# Nanobody variants against a ParE-like toxin domain

A phenylalanine near the C-terminus of the target, a ParE-like toxin domain-containing protein, offers a binder both an aromatic ring to cover and a backbone to hydrogen bond with. Around it lies a hydrophobic patch bordered by glutamates and an arginine. All structures and binding effects described here are predicted by computation, and none has been measured.

Target sequence: MRSAVLPSFWTRYRELTKEIRQSARKAYKLWAENPFHPSLHFKCINNEEAIWSVRITRGYRALGILEKDTVTWFWIGSHDDYEHFFG

Starting nanobody (VHH, 121 residues): EVQLVESGGGVVQPGGSLRLSCAASGFTLSTGISYWYRQAAGIERELIARIFEFGGIYYVDSVKGRFTISRDNSENTMYLQMNSLRAEDTGLYYCAKILRDPETYGIFTIWGQGTLVTVSS

The two are predicted to dock like this:
Amino acid sequence: MRSAVLPSFWTRYRELTKEIRQSARKAYKLWAENPFHPSLHFKCINNEEAIWSVRITRGYRALGILEKDTVTWFWIGSHDDYEHFFG
Amino acid sequence: EVQLVESGGGVVQPGGSLRLSCAASGFTLSTGISYWYRQAAGIERELIARIFEFGGIYYVDSVKGRFTISRDNSENTMYLQMNSLRAEDTGLYYCAKILRDPETYGIFTIWGQGTLVTVSS
């Protein structure tokens, strides 16, 4: 499974703490090896727009659009950020 | 409670321009993902453009270079500037927004009622 990253993802990523950024890199490495590893909780959260969620840590996740065999990551944040992002 | 209202559709000759508006109420357009879709008679709705938070934009190839999506956060309104219109651009144009359902935690799409664009051939 291939990966691409939008500028909007990097904007949010840069605002994370060093600890959360390290967790994100670990989660990405595991995802690249096995996207369906149980600890990742990689799942579709909206079928119509092909939005998928991956767990970074207990309080953080990243979101991507899966088209064909490529996930385009557009967002990363806390649970509270997630609620705010989707209104 | 939550609502999207499109406006600006009409009849235009090939090569002409139109600007569509999408006004939102009950939620903000500045976060999340917002969309323009269109539907010609007899076919499924077609994604045209996405706009993300911080202004990231995606266009499908058929409209790239001709259409411009934009957003005015102070007016909670999204726009689609359509230039160099062609007969195949005729259809019902919808704006759409993904929202989170606080009861189910699912994300779902809300739709406006659409605005008709007719490009006469």
């Amino acid at each position: 499974m291939r990966s691409a990253v939008l500028p909007s993802f990097w904007t949010r990523y840069r605002e994370l703490t060093k600890e959360i950024r390290q967790s994100a890199r670990k989660a990405y490495k595991l995802w690249a090896e096995n996207p369906f590893h149980p600890s990742l909780h990689f799942k579709c959260i909206n079928n119509e727009e092909a939005i998928w969620s991956v767990r970074i840590t207990r309080g953080y996740r990243a979101l991507g659009i899966l088209e064909k065999d490529t996930v385009t990551w557009f967002w990363i944040g806390s649970h509270d950020d997630y609620e705010h992002f989707f209104g | 409670e939550v609502q999207l209202v499109e406006s600006g559709g009409g009849v235009v000759q090939p090569g002409g321009s139109l600007r569509l508006s999408c006004a939102a109420s009950g939620f903000t357009l500045s976060t999340g993902i917002s969309y323009w879709y269109r539907q010609a008679a007899g076919i499924e709705r077609e994604l045209i453009a996405r706009i993300f938070e911080f202004g990231g934009i995606y266009y499908v190839d058929s409209v790239k270079g001709r259409f411009t999506i934009s957003r005015d956060n102070s007016e909670n309104t999204m726009y689609l500037q359509m230039n160099s219109l062609r007969a195949e651009d005729t259809g019902l144009y919808y704006c759409a927004k993904i929202l989170r359902d606080p009861e189910t935690y699912g994300i779902f799409t809300i739709w406006g009622q659409g605005t008709l664009v007719t490009v006469s051939s």

Numbering runs sequentially along each chain and follows no antibody scheme, making that phenylalanine the target's F85. All mutations are in the binder. Each variant is built on and compared with the current lead, initially the starting nanobody.

## 1. R50G and F52Y

Together, R50G and F52Y in CDR2 sharply decrease predicted affinity. In the lead, R50 touches target I65 and forms a salt bridge with target E67, while F52 rests against the target's L6, I65 and F74. The variant cannot be placed reliably, so the effects of removing one side chain and adding a hydroxyl to the other cannot be separated.

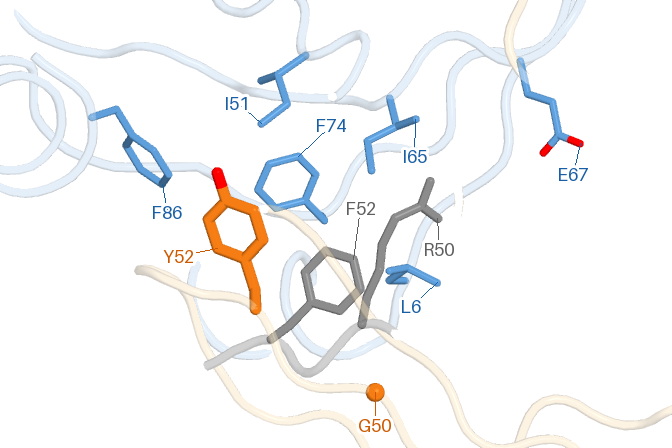
R50G and F52Y near target L6, I65, E67 and F74, with old side chains gray, new ones orange and target residues blue. Here and below, any dashes link polar atoms that lie close in one sampled model; the description keeps to bonds found in a majority of the models.

## 2. G32Y and I33T

With G32Y and I33T in CDR1, predicted affinity falls steeply. The lead's G32 makes a backbone hydrogen bond with target F85, and its I33 lies against target F74 and F85. No dependable binding geometry emerges for the variant. Tyrosine may crowd the backbone pairing, threonine may be too polar for the rings, or both.

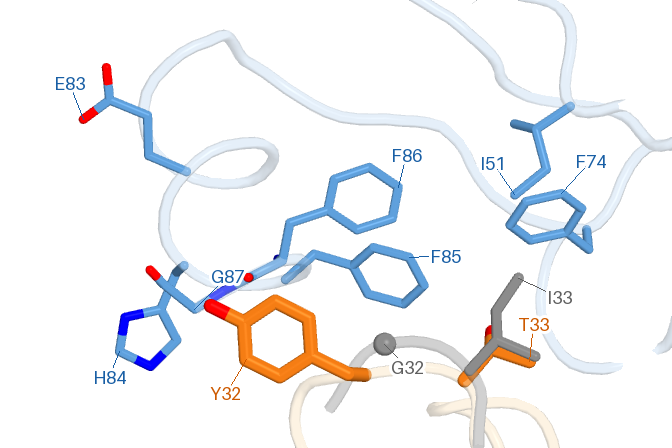
G32Y and I33T, laid onto the lead's pose, near target F74, H84, F85 and F86.

## 3. I98L

I98L in CDR3 increases predicted affinity, and the variant becomes the current lead. Both side chains touch target E49, I51 and F86, so the contacts alone do not explain the gain. Leucine branches farther from the backbone and may fit this space more comfortably.

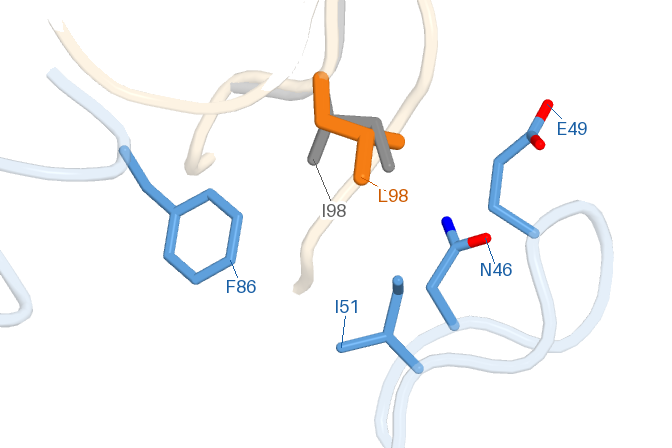
I98L among target N46, E49, I51 and F86.

## 4. G32A and L99G

Combining G32A in CDR1 with L99G in CDR3 causes a large decrease in predicted affinity. In the lead, G32 pairs with the backbone of target F85, and L99 only grazes target F86. The variant's placement is uncertain. Even a methyl group might obstruct the pairing, but the new glycine could also loosen CDR3.

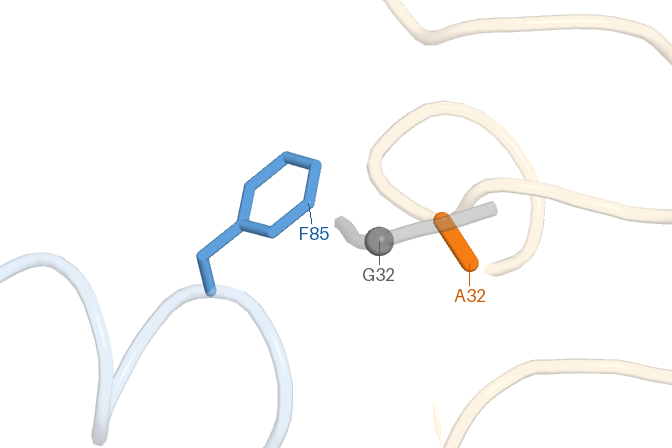
G32A beside target F85.

## 5. E53Y

E53Y in CDR2 strongly decreases predicted affinity. The glutamate forms a salt bridge with target R12 and touches target F85. Tyrosine keeps the latter contact and reaches target W75, but loses the charge pair. The binder's R100 also loses its backbone hydrogen bond and packing with target F86. The added aromatic contact apparently cannot offset these losses.

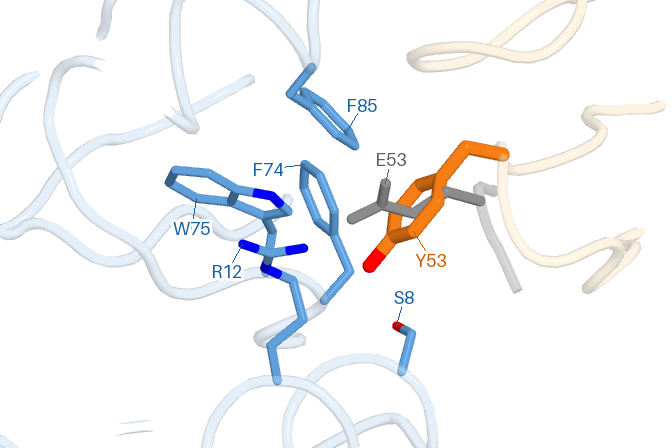
E53Y with target R12, W75 and F85.

## 6. R100T

R100T in CDR3 decreases predicted affinity. Threonine retains the contacts with target E83 and F86, including the backbone hydrogen bond, and binder Y105 even gains contacts with target Y82 and E83. The contacts do not account for the decrease, though losing a positive charge near the target's E83 may matter.

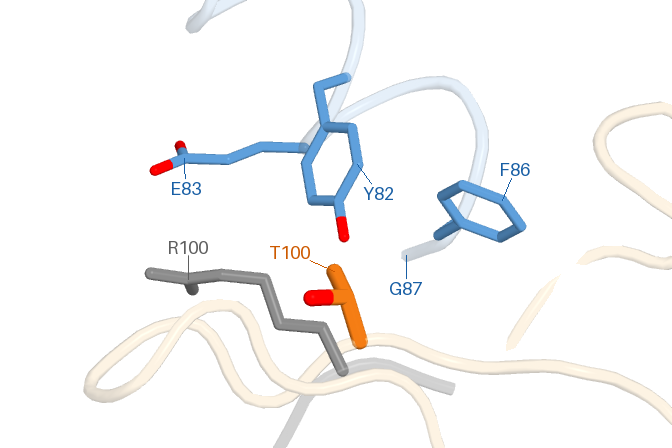
R100T beside target Y82, E83 and F86.

## 7. L98H

With L98H, predicted affinity drops far below that of the lead. Histidine meets the same target residues as leucine: E49, I51 and F86. The likely difficulty is chemical, since a flat, polar ring is a poor substitute for an aliphatic group beside two hydrophobic side chains.

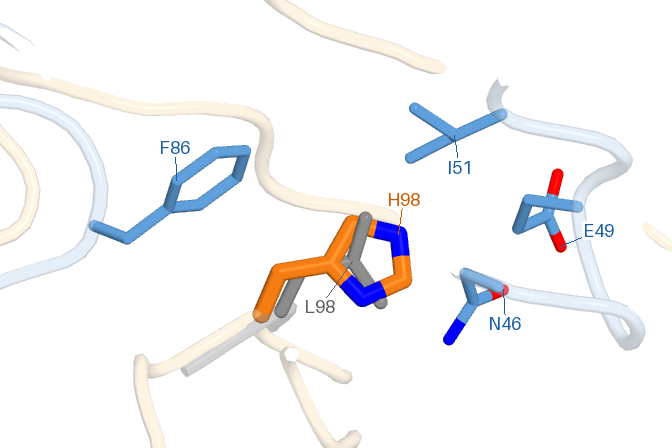
L98H among target N46, E49, I51 and F86.

## 8. T28S

T28S in CDR1 increases predicted affinity and joins I98L in the current lead. Neither threonine nor serine makes a lasting contact with the target. Binder E53 gains packing against target R12, which suggests an indirect adjustment, but the cause is unclear.

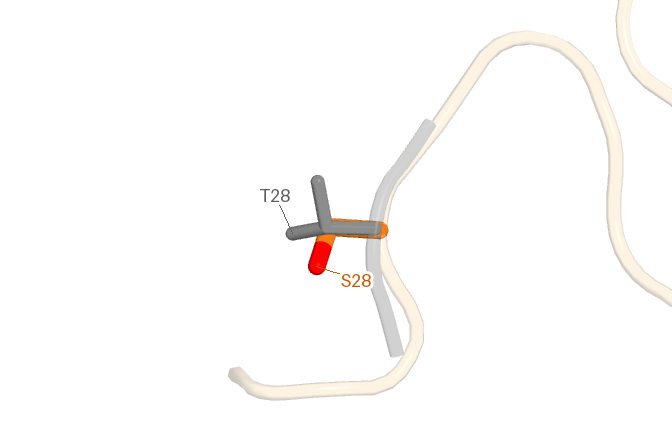
T28S, with no target residue near enough to be drawn.

## 9. Y35R

Y35R in CDR1 greatly decreases predicted affinity. The tyrosine lies against target E49, whereas the arginine variant has no reliably modelled position on the target. A nearby glutamate does not guarantee a useful salt bridge, and the ring's shape may count for more than charge here.

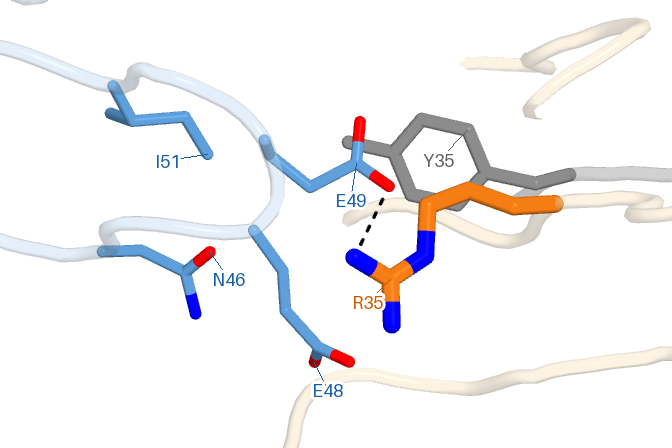
Y35R near target N46, E48, E49 and I51.

## 10. L98I

L98I restores the starting residue, and predicted affinity decreases. Isoleucine keeps the contacts with target E49, I51 and F86 and adds target N46. In agreement with variant 3, side-chain shape seems more important than touching additional neighbours.

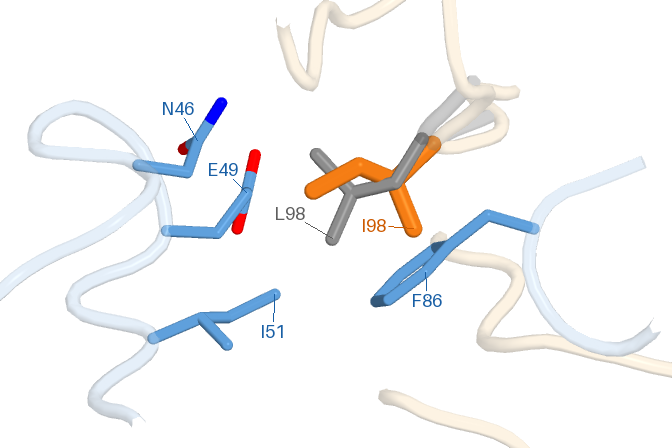
L98I among target N46, E49, I51 and F86.

## 11. L98D and I107M

The CDR3 pair L98D and I107M brings a steep decrease in predicted affinity. Both original residues touch target F86, and binder I107 also meets target I45 and N46, with a backbone hydrogen bond to the latter. The variant's binding mode is unresolved. Burying aspartate beside target I51 and F86 is plausibly costly, but methionine's share is unknown.

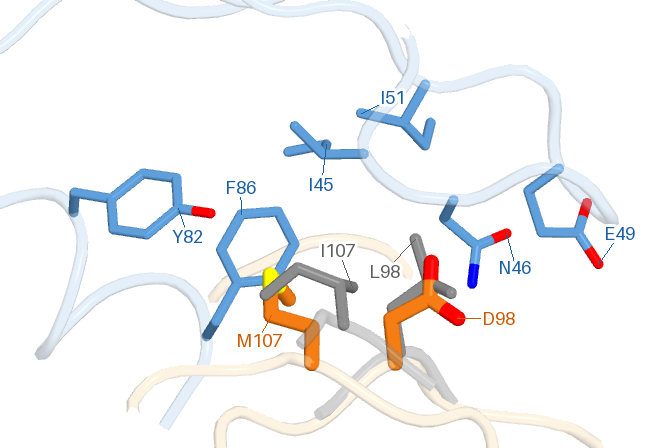
L98D and I107M, laid onto the lead's pose, near target I45, N46, E49, I51 and F86.

## 12. F54L

F54L in CDR2 lowers predicted affinity. Phenylalanine spans S8, T11 and R12 on a target helix. Leucine reaches only the first two, and binder E53 also loses its packing against target R12. The broader ring probably covers this helix better.

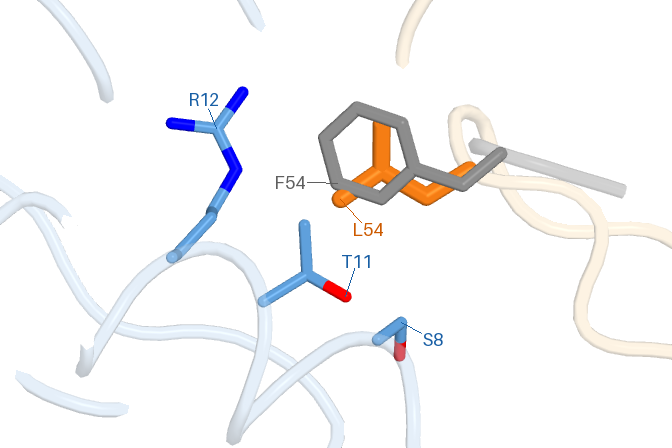
F54L against target S8, T11 and R12.

## 13. F54V and R100Y

When F54V is paired with R100Y, predicted affinity decreases greatly. The binder shifts, and its V54 touches target P7 in place of S8, T11 and R12. Binder position 100 leaves target E83 and F86, with the tyrosine hydrogen bonding to target R12 instead. Altering two anchors at once may be what unsettles the pose.

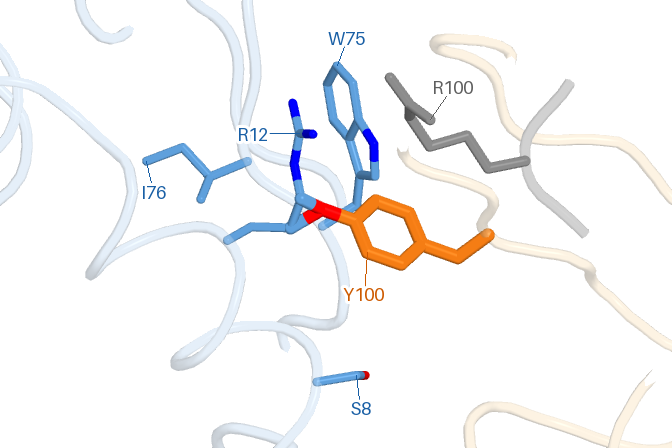
R100Y, with the old binder laid onto the new pose, near target S8, R12, W75 and I76.

## 14. R50K

R50K leaves predicted affinity essentially unchanged and is not carried forward. Lysine only brushes target I65 and lacks the salt bridge to target E67, while binder I107 gains contact with target Y82. That salt bridge appears dispensable, at least when a long, positive side chain remains.

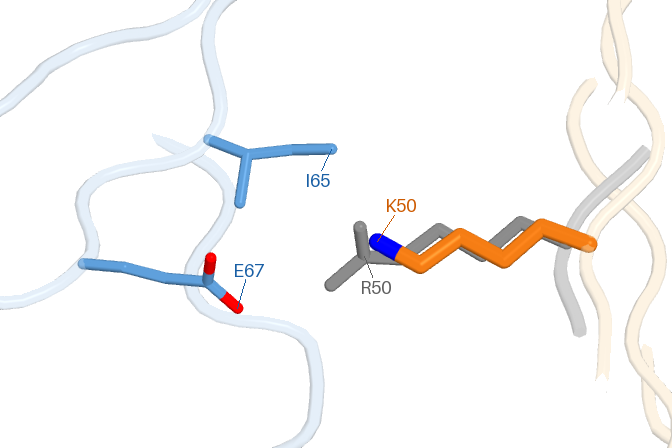
R50K beside target I65 and E67.

## 15. G56F and Y105G

G56F in CDR2 and Y105G in CDR3 produce a large increase in predicted affinity, and both enter the current lead. Where glycine has no persistent contact, binder F56 lies against target P7 and S8. Binder position 105 has no steady partner before or after. Extra coverage of the helix is a plausible explanation, although neither mutation is tested alone.

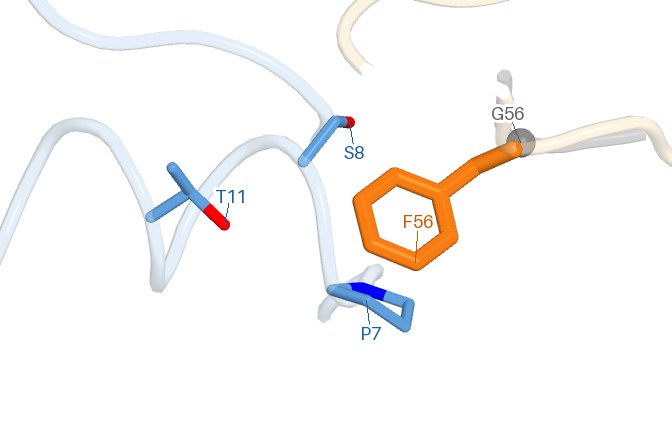
G56F near target P7, S8 and T11.

## 16. E53S and R100S

With E53S and R100S, predicted affinity decreases sharply. The salt bridges to target R12 and E83 both disappear, although binder S100 keeps the backbone hydrogen bond to target F86. Binder T31 loses its hold on target H84 and F85, while binder F54 gains contact with the latter. The serines are probably too short to replace the charged side chains, but their individual costs are unknown.

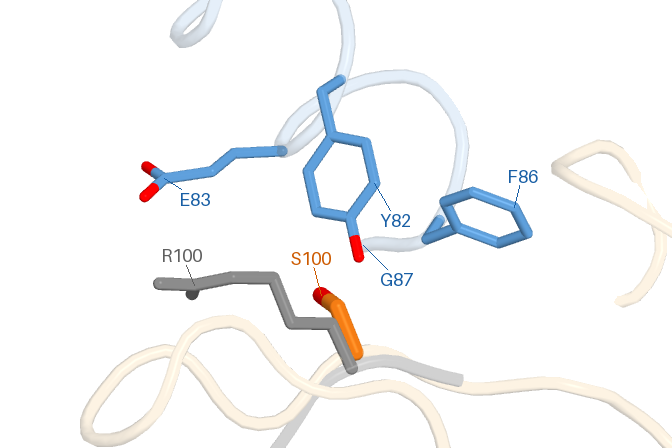
R100S beside target Y82, E83 and F86.

## 17. R100Y

On its own, R100Y decreases predicted affinity. Tyrosine preserves the packing with target Y82, E83 and F86 and the backbone pairing, but a hydrogen bond replaces the salt bridge to target E83. Binder T31 also loses contact with target H84. Together with R100T, this suggests a preference for positive charge.

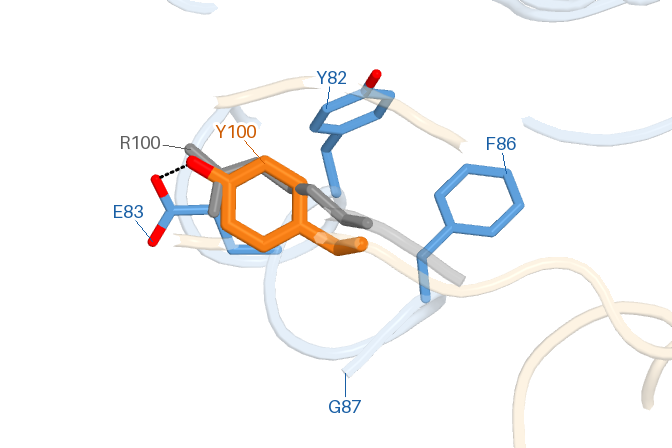
R100Y beside target Y82, E83 and F86.

## 18. Y35N

Y35N leads to a large decrease in predicted affinity. Asparagine hydrogen bonds to target E49 instead of lying against it. Binder R50 switches its salt bridge from target E67 to E49, binder L98 gains target N46, and binder I107 loses target I45. As with Y35R, removing the ring may deprive this region of structural support.

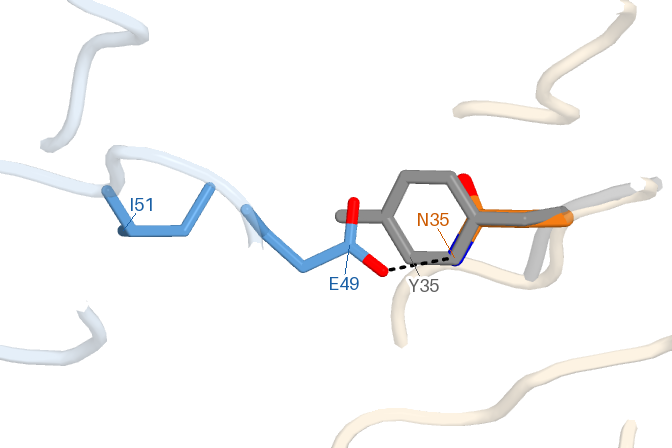
Y35N near target E49 and I51.

## The final lead

The best design is variant 15, which carries T28S, G56F, I98L and Y105G. Its predicted affinity is far higher than that of the starting nanobody, and its interface is modelled with confidence.

Final sequence: EVQLVESGGGVVQPGGSLRLSCAASGFSLSTGISYWYRQAAGIERELIARIFEFGFIYYVDSVKGRFTISRDNSENTMYLQMNSLRAEDTGLYYCAKLLRDPETGGIFTIWGQGTLVTVSS

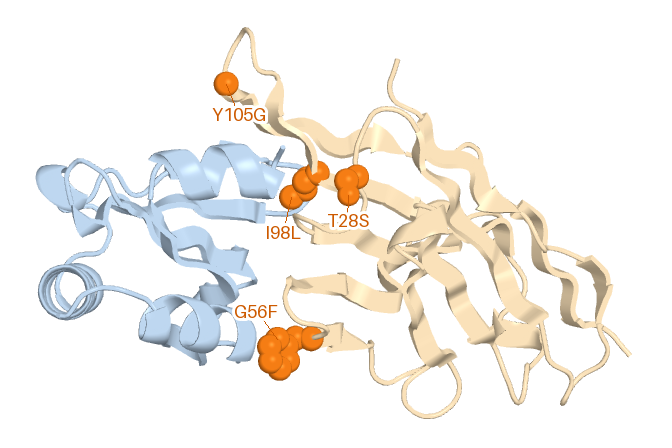
The whole final complex, with the target pale blue, the binder pale orange and side chains that differ from the start as orange spheres.

## What this target wants from a binder

The predictions favor a close hydrophobic fit around the target's F85 and F86, secured by backbone hydrogen bonds from binder G32 and R100. Binder I33, F52, L98 and I107 cover the nonpolar patch, and leucine is preferred to isoleucine or histidine at position 98. The evidence for binder G32, I33, F52 and I107 is less direct, since they change only in double mutations.

Around this core, the predictions favor complementary charges and aromatic rings. The binder does best with glutamate at 53 facing target R12, arginine at 100 facing target E83, tyrosine at 35 against target E49, and phenylalanine at 54 along the target's N-terminal helix. Phenylalanine at 56, tested together with glycine at 105, extends that coverage. Serine is preferred to threonine at binder position 28, and position 50 accepts arginine or lysine.

The changes to avoid, by these predictions, are polar residues at binder position 98, loss of charge at 53 or 100, and loss of the ring at 35 or 54. Enlarging the binder's G32 also calls for caution, as both variants that do so lack a reliable binding mode.